# Fitting an antibody Fv to SlyX

A lone methionine sits on a helix in the binding site of SlyX, a protein from Rhodobacterales. Around it lie small hydrophobic side chains, an acidic loop and further helical surface bearing both kinds of charge.

Target sequence: MPKYNETFELSVEDVDLIETALRQTKSELAGQMVEQDEVDEEVDQSVRQIHDLLGRLHNQKVFYRPHQQPYIGG

Starting Fv: VH: EVKLVESGGGLVQPGGSLRLSCATSGFTFKGSAMAWVRQPPGKALEWLAFIRYKFRGYTTDYSASVKGRFTISRDNSQSILYLQMNTLRAEDSATYYCARVFGVAIMFKYWGQGTLVTVSA VL: QVLMTQTPLSLPVSLGDQASISCRSSQSLLDDAGDTYLEWYLQKPGQSPKLLIYKVSNRFSGVPDRFSGSGSGTDFTLKISRVEAEDLGVYYCFQGTYLPYTFGGGTKLEIK

Computed backbone of the complex, before any changes:
Amino acid sequence: MPKYNETFELSVEDVDLIETALRQTKSELAGQMVEQDEVDEEVDQSVRQIHDLLGRLHNQKVFYRPHQQPYIGG
Amino acid sequence: EVKLVESGGGLVQPGGSLRLSCATSGFTFKGSAMAWVRQPPGKALEWLAFIRYKFRGYTTDYSASVKGRFTISRDNSQSILYLQMNTLRAEDSATYYCARVFGVAIMFKYWGQGTLVTVSA
Amino acid sequence: QVLMTQTPLSLPVSLGDQASISCRSSQSLLDDAGDTYLEWYLQKPGQSPKLLIYKVSNRFSGVPDRFSGSGSGTDFTLKISRVEAEDLGVYYCFQGTYLPYTFGGGTKLEIK
């Protein structure tokens, strides 16, 4: 079985591009769900995973210690 | 159609206890986070408690004003949300609303009609 | 805890007027993921609150386009371009960015 790298080197520009794509995807998924009466559990989980990753990428990019939990109410 | 109906309000003495219920229908209850919000007569809305959904392990959070006295819980088989209120005080007198939390963008998408709790000697 | 301050407390208007309601938070509502969970609710007399605006500026389904939300950081505004009788009631801003979640004190929109 091949082993995968567990660490990656990314420039600030690479992280900016990743954040932009993630924000767009999150916005599209969240927008679709706002108009529905039912919550798709897989889409909701994906939106939350993207939200958490965006917070982690931002904090690492700016060498920032979070003062507040990045969380929406649910 | 989404429906939320609170019940269990009434008159209670200080130091007493009361359990509110919120019967729900029209959505997958165990996939939704739920909240309680109250409004004293003529005053502003106050968020009280929040219970998460299946994917988030049904964890809870409370406002400082009720933590340790109130307990939010859910019966996922009957689709009922509860608020157990202990050690009631006069300042707990309010209309109590249950609300469906949408989580991804909106806190309180749907509200019940409220149930009145009056705490007086 | 994030304090939400609404002004004015009471806003008397004539039907057809423009109305503007301010909401200010004690700290920025922009989270690390780039989202701002600032919401506006209307409570008509004898009714439960209803959602108008989410994430600062998005109108909820069925909300007339005469309602608009704007702002960023700590300063937010709800505008009603032409007030109608059905718009009367108490408006609340709400922040869902940081626990504990908090409402503003309310602004009563009423006829002169």

All structures and binding outcomes here are computed, and none has been tested by experiment. Numbering is sequential along each chain. Binder residues are marked VH or VL, and unmarked residues belong to the target.

At the start, VH V104 in CDR-H3 rests against M33 and V47, VH Y110 hydrogen-bonds to D37, and VL D35 in CDR-L1 forms a salt bridge with K26. Each trial mutates the incumbent, the best design so far.

## Trial 1: VH M107R and VL T97A

The predicted change in binding for VH M107R with VL T97A is a decrease. Neither original residue has a steady target contact, and the mutant cannot be placed reliably, so contacts do not explain the loss. The starting design stays.

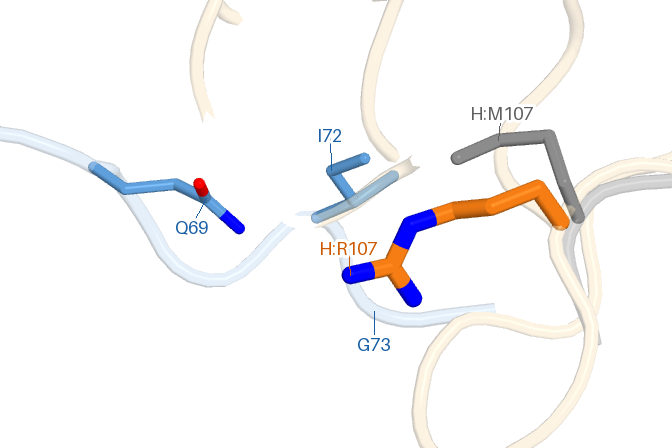
VH M107R near Q69, I72 and G73, with the old side chain gray, the new one orange and target residues blue. Throughout, dashed lines are the polar contacts of just the one model drawn; the description keeps to bonds found in a majority of the models.

## Trial 2: VH T28R and A105T

In a word, the prediction for VH T28R with A105T is worse. VH T28 hydrogen-bonds to E38, while VH A105 grazes V34. Arginine might seem suited to an acidic neighbor, but the mutant's pose is too uncertain to interpret. Both mutations are dropped.

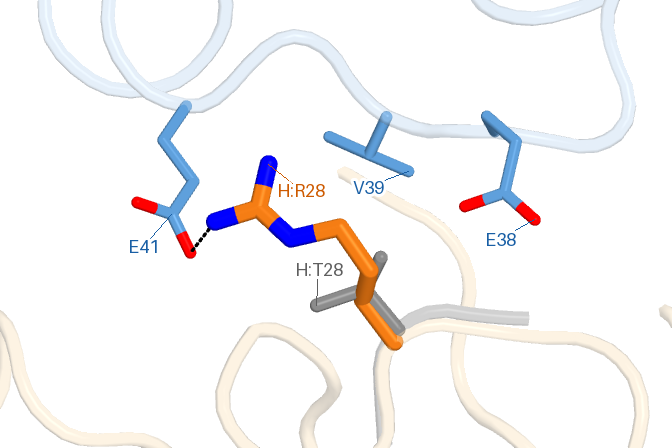
VH T28R beside E38, V39 and E41.

## Trial 3: VH K54R and F55M

The call for VH K54R with F55M is that predicted binding is up. Neither CDR-H2 position held a steady contact before. Now VH R54 forms a salt bridge with E41, and VH M55 lies against E41 and Q45. Arginine's reach and methionine's flexibility plausibly suit this helix. The pair enters the incumbent.

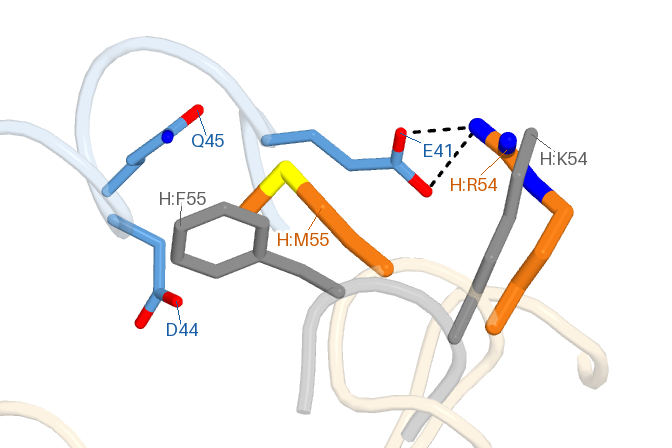
VH F55M and K54R beside E41, D44 and Q45.

## Trial 4: VH Y53Q and K109R

For VH Y53Q with K109R, computed binding increases. VH Q53 preserves the hydrogen bond to D44, while VH R109 exchanges lysine's bonds to the V34 and Q36 backbone for a salt bridge with D37. VH Y110 also gains packing against D37. This grip may outweigh the hydrogen bonds that VH T28 and VH R100 lose. Both mutations are kept.

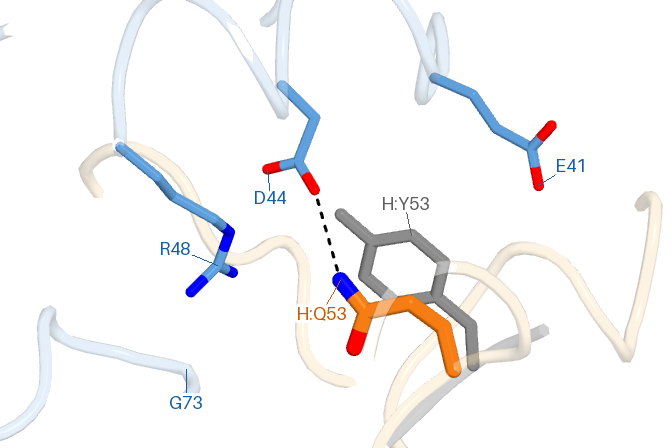
VH Y53Q among E41, D44, R48 and G73.

## Trial 5: VH Q53Y, R54K and V104I

In brief, VH Q53Y, R54K and V104I are predicted to be far worse. They replace residues that bond to D44, pair with E41 and rest on M33 and V47, respectively. No reliable pose emerges, so the damage cannot be apportioned. The incumbent stands.

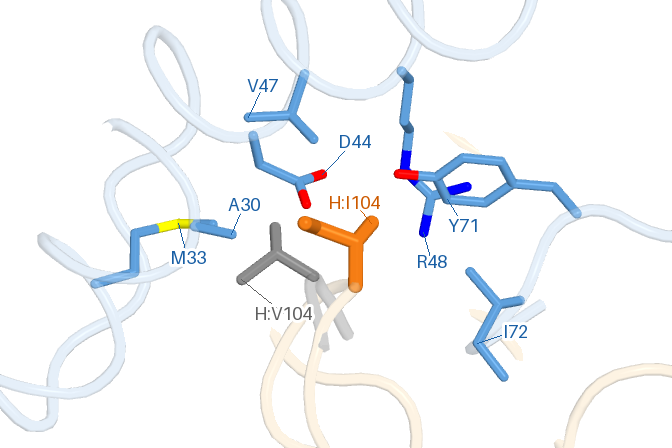
VH V104I with A30, M33, V47 and neighboring target residues.

## Trial 6: VH F50Q and G103L

The call for VH F50Q with G103L is that modeled binding is down. Leucine reaches A30 and M33, whereas glycine only skimmed the target. However, glutamine gives up phenylalanine's packing against G73 and G74, the pose shifts, and VH I106 leaves V34. The new hydrophobic contact apparently fails to repay these losses, and neither mutation is kept.

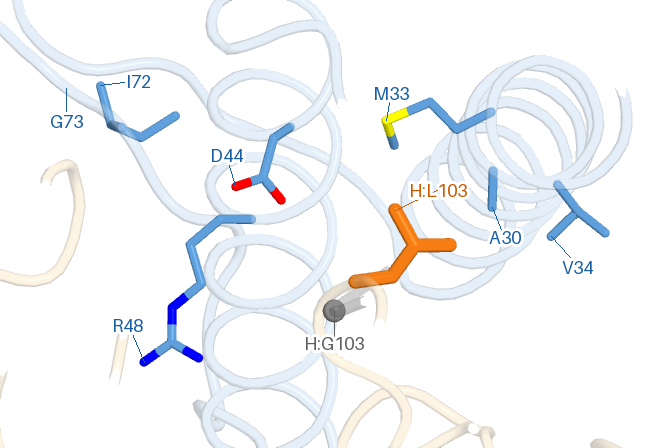
VH G103L with A30, M33, V34 and neighboring target residues.

## Trial 7: VH G31K, VL D32N and VL A33V

The predicted change for VH G31K with VL D32N and A33V is an increase in binding. VH K31 lies against E41, bringing positive charge to an acidic surface that glycine hardly touched. VL N32 trades contacts with N59 for packing against H58. VL V33 retains H51 and L54, perhaps fitting them more fully than alanine, and its backbone bonds to R23. Although VL D31 loses its bond to H51, all three mutations carry forward.

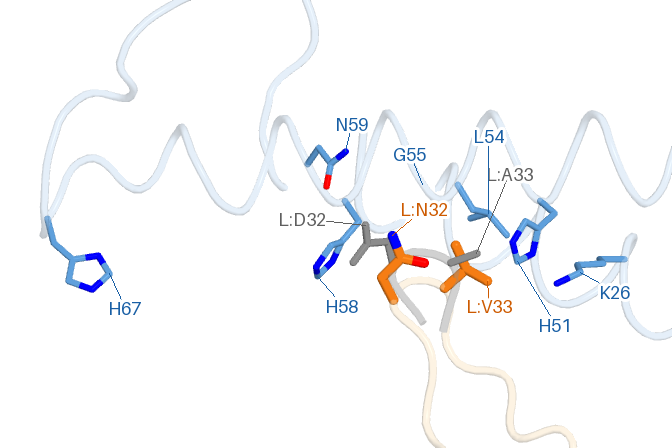
VL D32N and A33V near H51, L54, H58 and N59.

## Trial 8: VH G103E and A105V

In a word, the prediction for VH G103E with A105V is better. Local contacts do not explain it: VH E103 puts a negative charge near D44, where glycine had no steady contact, and VH V105 only brushes A30 and V34, as alanine did. The benefit may come from a shifted pose, in which VH R56 gains a salt bridge to D44 and a bond to its backbone, although some CDR-H3 packing against M33 and V34 is lost. This becomes the incumbent.

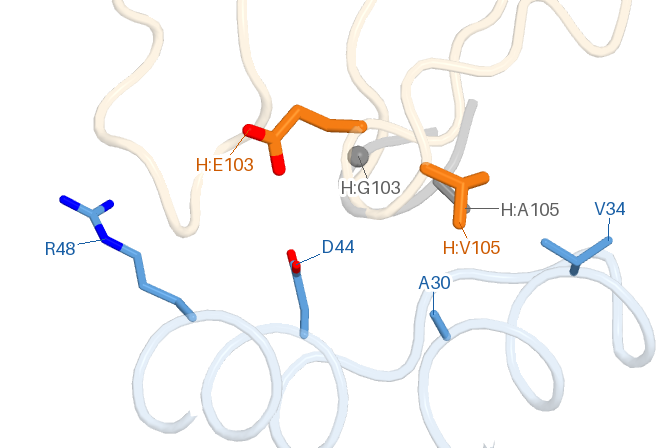
VH A105V and G103E with A30, V34, D44 and R48.

## Trial 9: VH K31F and VL N32Y

For VH K31F with VL N32Y, computed binding decreases. Phenylalanine keeps lysine's contacts with V39 and E41, and tyrosine adds G55 to H58. Yet a positive charge disappears beside E41, and VH R56 loses its bonds to D44. Either could explain why the incumbent holds.

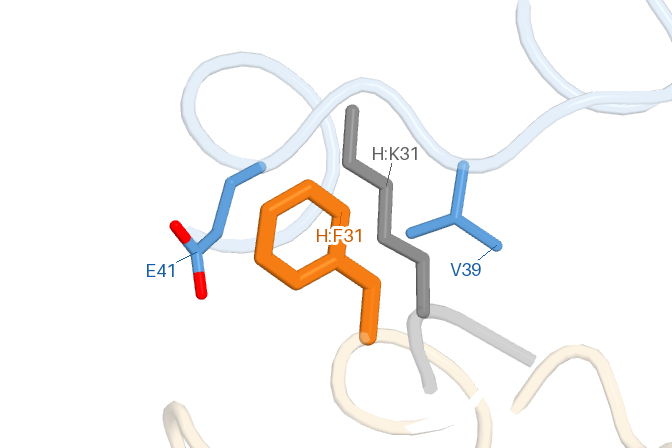
VH K31F beside V39 and E41.

## Trial 10: VH K31N, VH M55K and VL D31Q

The call for VH K31N and M55K with VL D31Q is that predicted binding is down. VH N31 adds a bond to the V39 backbone, but VH K55 loses Q45 and VL Q31 loses a faint touch on H51. The VL D35 bridge to K26 and the VL V33 bond to R23 also vanish, suggesting a less well seated CDR-L1. Nothing carries forward.

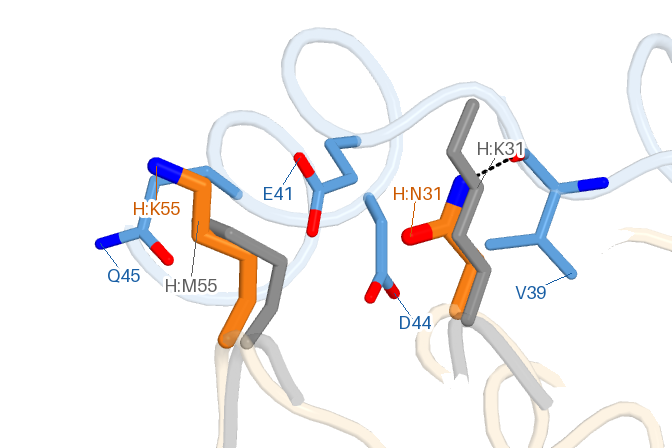
VH M55K and K31N with V39, E41, D44 and Q45.

## Trial 11: VH K31W and Y110K

In brief, VH K31W with Y110K is predicted to be far worse. Tryptophan hydrogen-bonds to E41 but leaves V39, and lysine replaces neither tyrosine's bond to D37 nor its packing there. VH R56 also loses D44. These losses seem to outweigh renewed bonds from VH T28 to E38, so a complementary charge alone does not secure a contact. The incumbent stays.

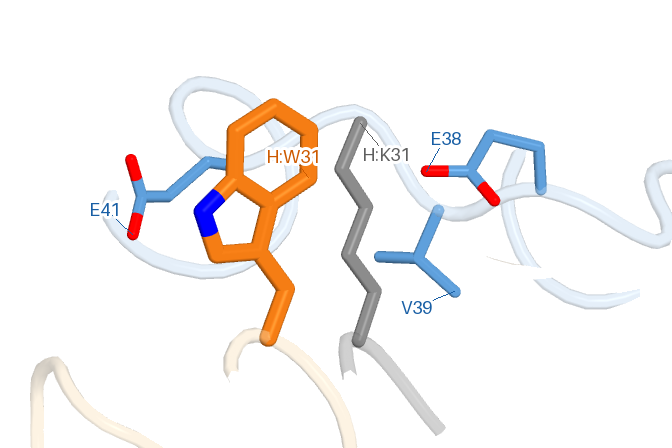
VH K31W beside E38, V39 and E41.

## Trial 12: VH K31A, VH R54K and VL V33A

The call for VH K31A and R54K with VL V33A is that modeled binding is sharply down. Both VH positions lose E41: alanine is probably too short, and lysine, despite its charge, does not reproduce arginine's salt bridge. VL A33 keeps H51 and L54 but loses the bond to R23. All three are discarded.

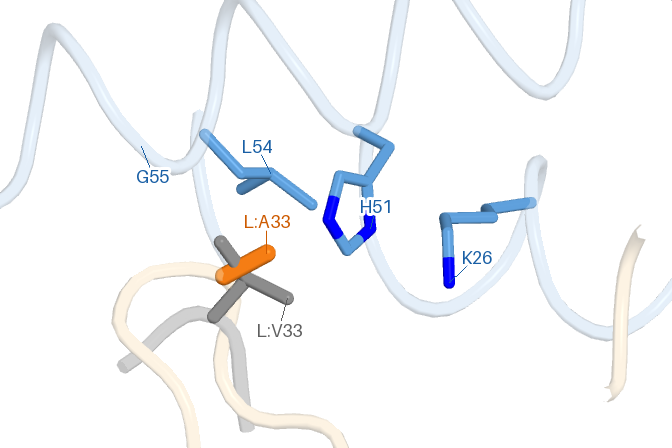
VL V33A with K26, H51, L54 and G55.

## Trial 13: VH R100N and F102W

The predicted change in binding for VH R100N with F102W is a large decrease. Asparagine removes a positive charge that skirted D37, E38 and V39. Tryptophan keeps V39 but exchanges D37 for M33 and V34. Poorer complementarity to the acidic loop may be responsible, even though VH E103 gains a salt bridge with R48. The incumbent remains.

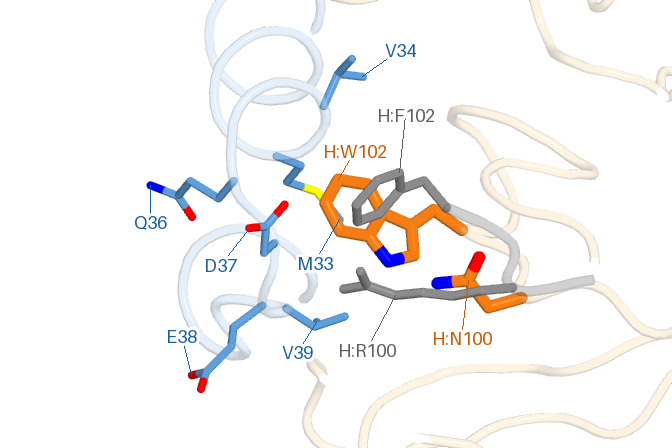
VH F102W and R100N near M33, V34, D37 and V39.

## Trial 14: VH V104T and VL V33A

In a word, the prediction for VH V104T with VL V33A is worse. Threonine resembles valine in shape but keeps only V47, losing A30 and M33, plausibly because its hydroxyl suits this nonpolar patch poorly. VL A33 again lacks the R23 bond, so either mutation could be at fault. Neither is kept.

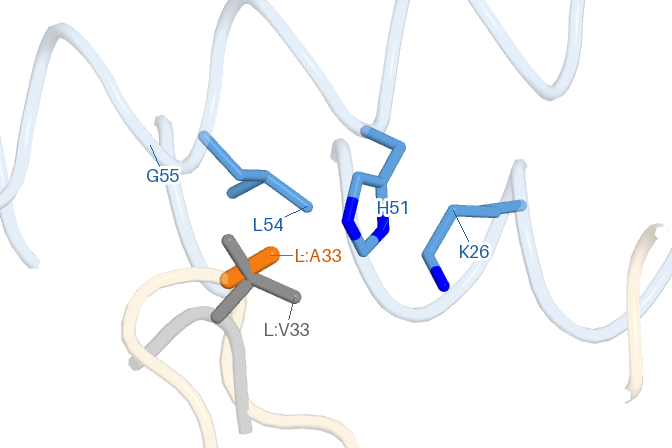
VL V33A beside K26, H51, L54 and G55.

## Trial 15: VH R54I, VL D31N and VL V33M

The call for VH R54I with VL D31N and V33M is that computed binding is far down. VL M33 preserves valine's contacts and adds G55, while VL N31 loses a marginal touch on H51. The likelier cost lies in CDR-H2, where isoleucine cannot pair with E41, VH Q53 releases D44 and VH M55 leaves Q45. The incumbent stands.

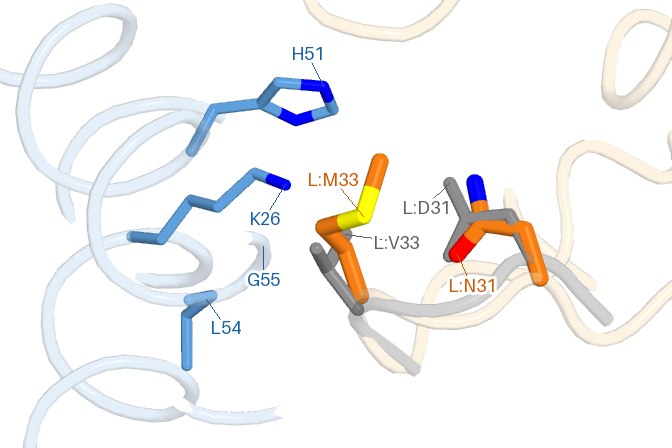
VL V33M and D31N with K26, H51, L54 and G55.

## Trial 16: VH Y110G and VL V33L

For VH Y110G with VL V33L, predicted binding decreases. Leucine retains valine's contacts with R23, H51 and L54, whereas glycine removes the ring and hydroxyl that engaged D37. As in trial 11, the missing tyrosine is a likely cause. Both mutations are dropped.

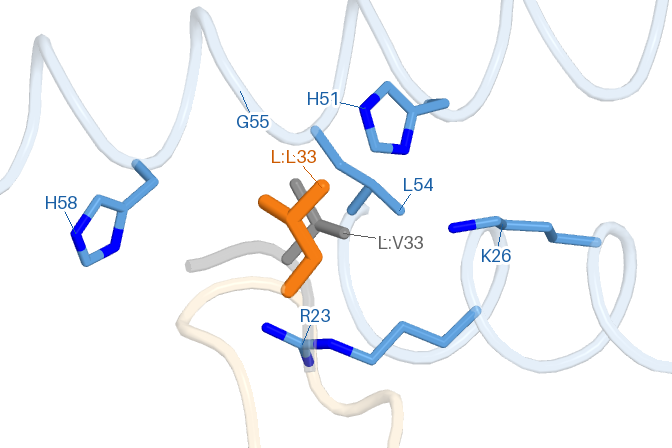
VL V33L near R23, H51, L54 and H58.

## Trial 17: VH R56W and VL D31S

In a word, the prediction for VH R56W with VL D31S is worse. Tryptophan still lies against R48 and removes a like-charge pairing there, but it forfeits the bonds to D44. Serine loses only a slight touch on H51. Arginine's attraction to D44 seems worth the nearby repulsion, and the incumbent is retained.

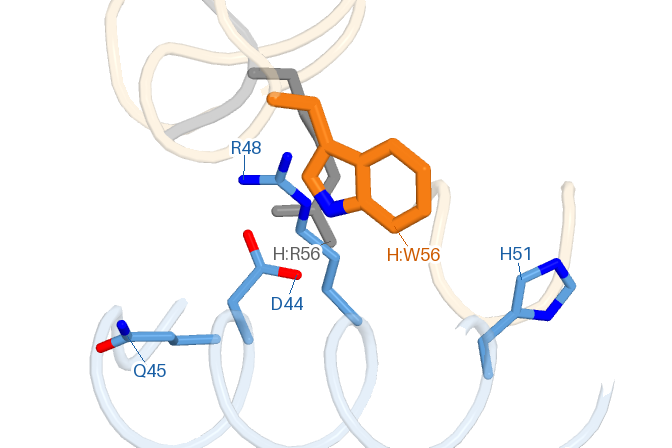
VH R56W with D44, Q45, R48 and H51.

## The resulting design

The best design is the incumbent from trial 8, carrying VH G31K, Y53Q, K54R, F55M, G103E, A105V and K109R with VL D32N and A33V. It is predicted to bind far better than the start, with moderate confidence in the modeled interface.

Final Fv: VH: EVKLVESGGGLVQPGGSLRLSCATSGFTFKKSAMAWVRQPPGKALEWLAFIRQRMRGYTTDYSASVKGRFTISRDNSQSILYLQMNTLRAEDSATYYCARVFEVVIMFRYWGQGTLVTVSA VL: QVLMTQTPLSLPVSLGDQASISCRSSQSLLDNVGDTYLEWYLQKPGQSPKLLIYKVSNRFSGVPDRFSGSGSGTDFTLKISRVEAEDLGVYYCFQGTYLPYTFGGGTKLEIK

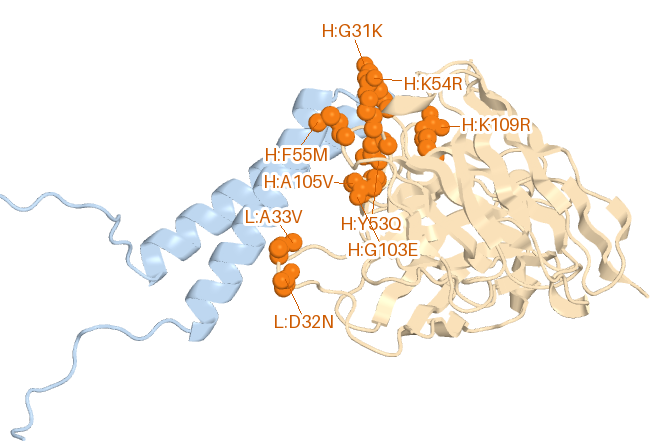
The final complex, with the target pale blue, the binder pale orange and side chains that differ from the start as orange spheres.

## What SlyX wants from a binder

Because every trial combines mutations, preferences at single positions are inferences. The predictions chiefly favor well-placed partners for the target's acids: arginine at VH 54 for E41, at VH 56 for D44 and at VH 109 for D37. Supporting these are lysine at VH 31, a hydrogen-bonding side chain at VH 53, flexible methionine at VH 55 and tyrosine at VH 110.

For packing, they favor valine at VH 104 against A30, M33 and V47, phenylalanine at VH 102 against V39, and valine at VL 33 against H51 and L54. Nearby, VL N32 meets H58 and VL D35 pairs with K26.

The predictions disfavor designs that replace VH R54, even with lysine, remove VH Y110, make VH 104 polar, or put aromatic rings in place of the positive charges at VH 31 and VH 56. Added bulk tends not to help when it costs an established contact with the acidic surface.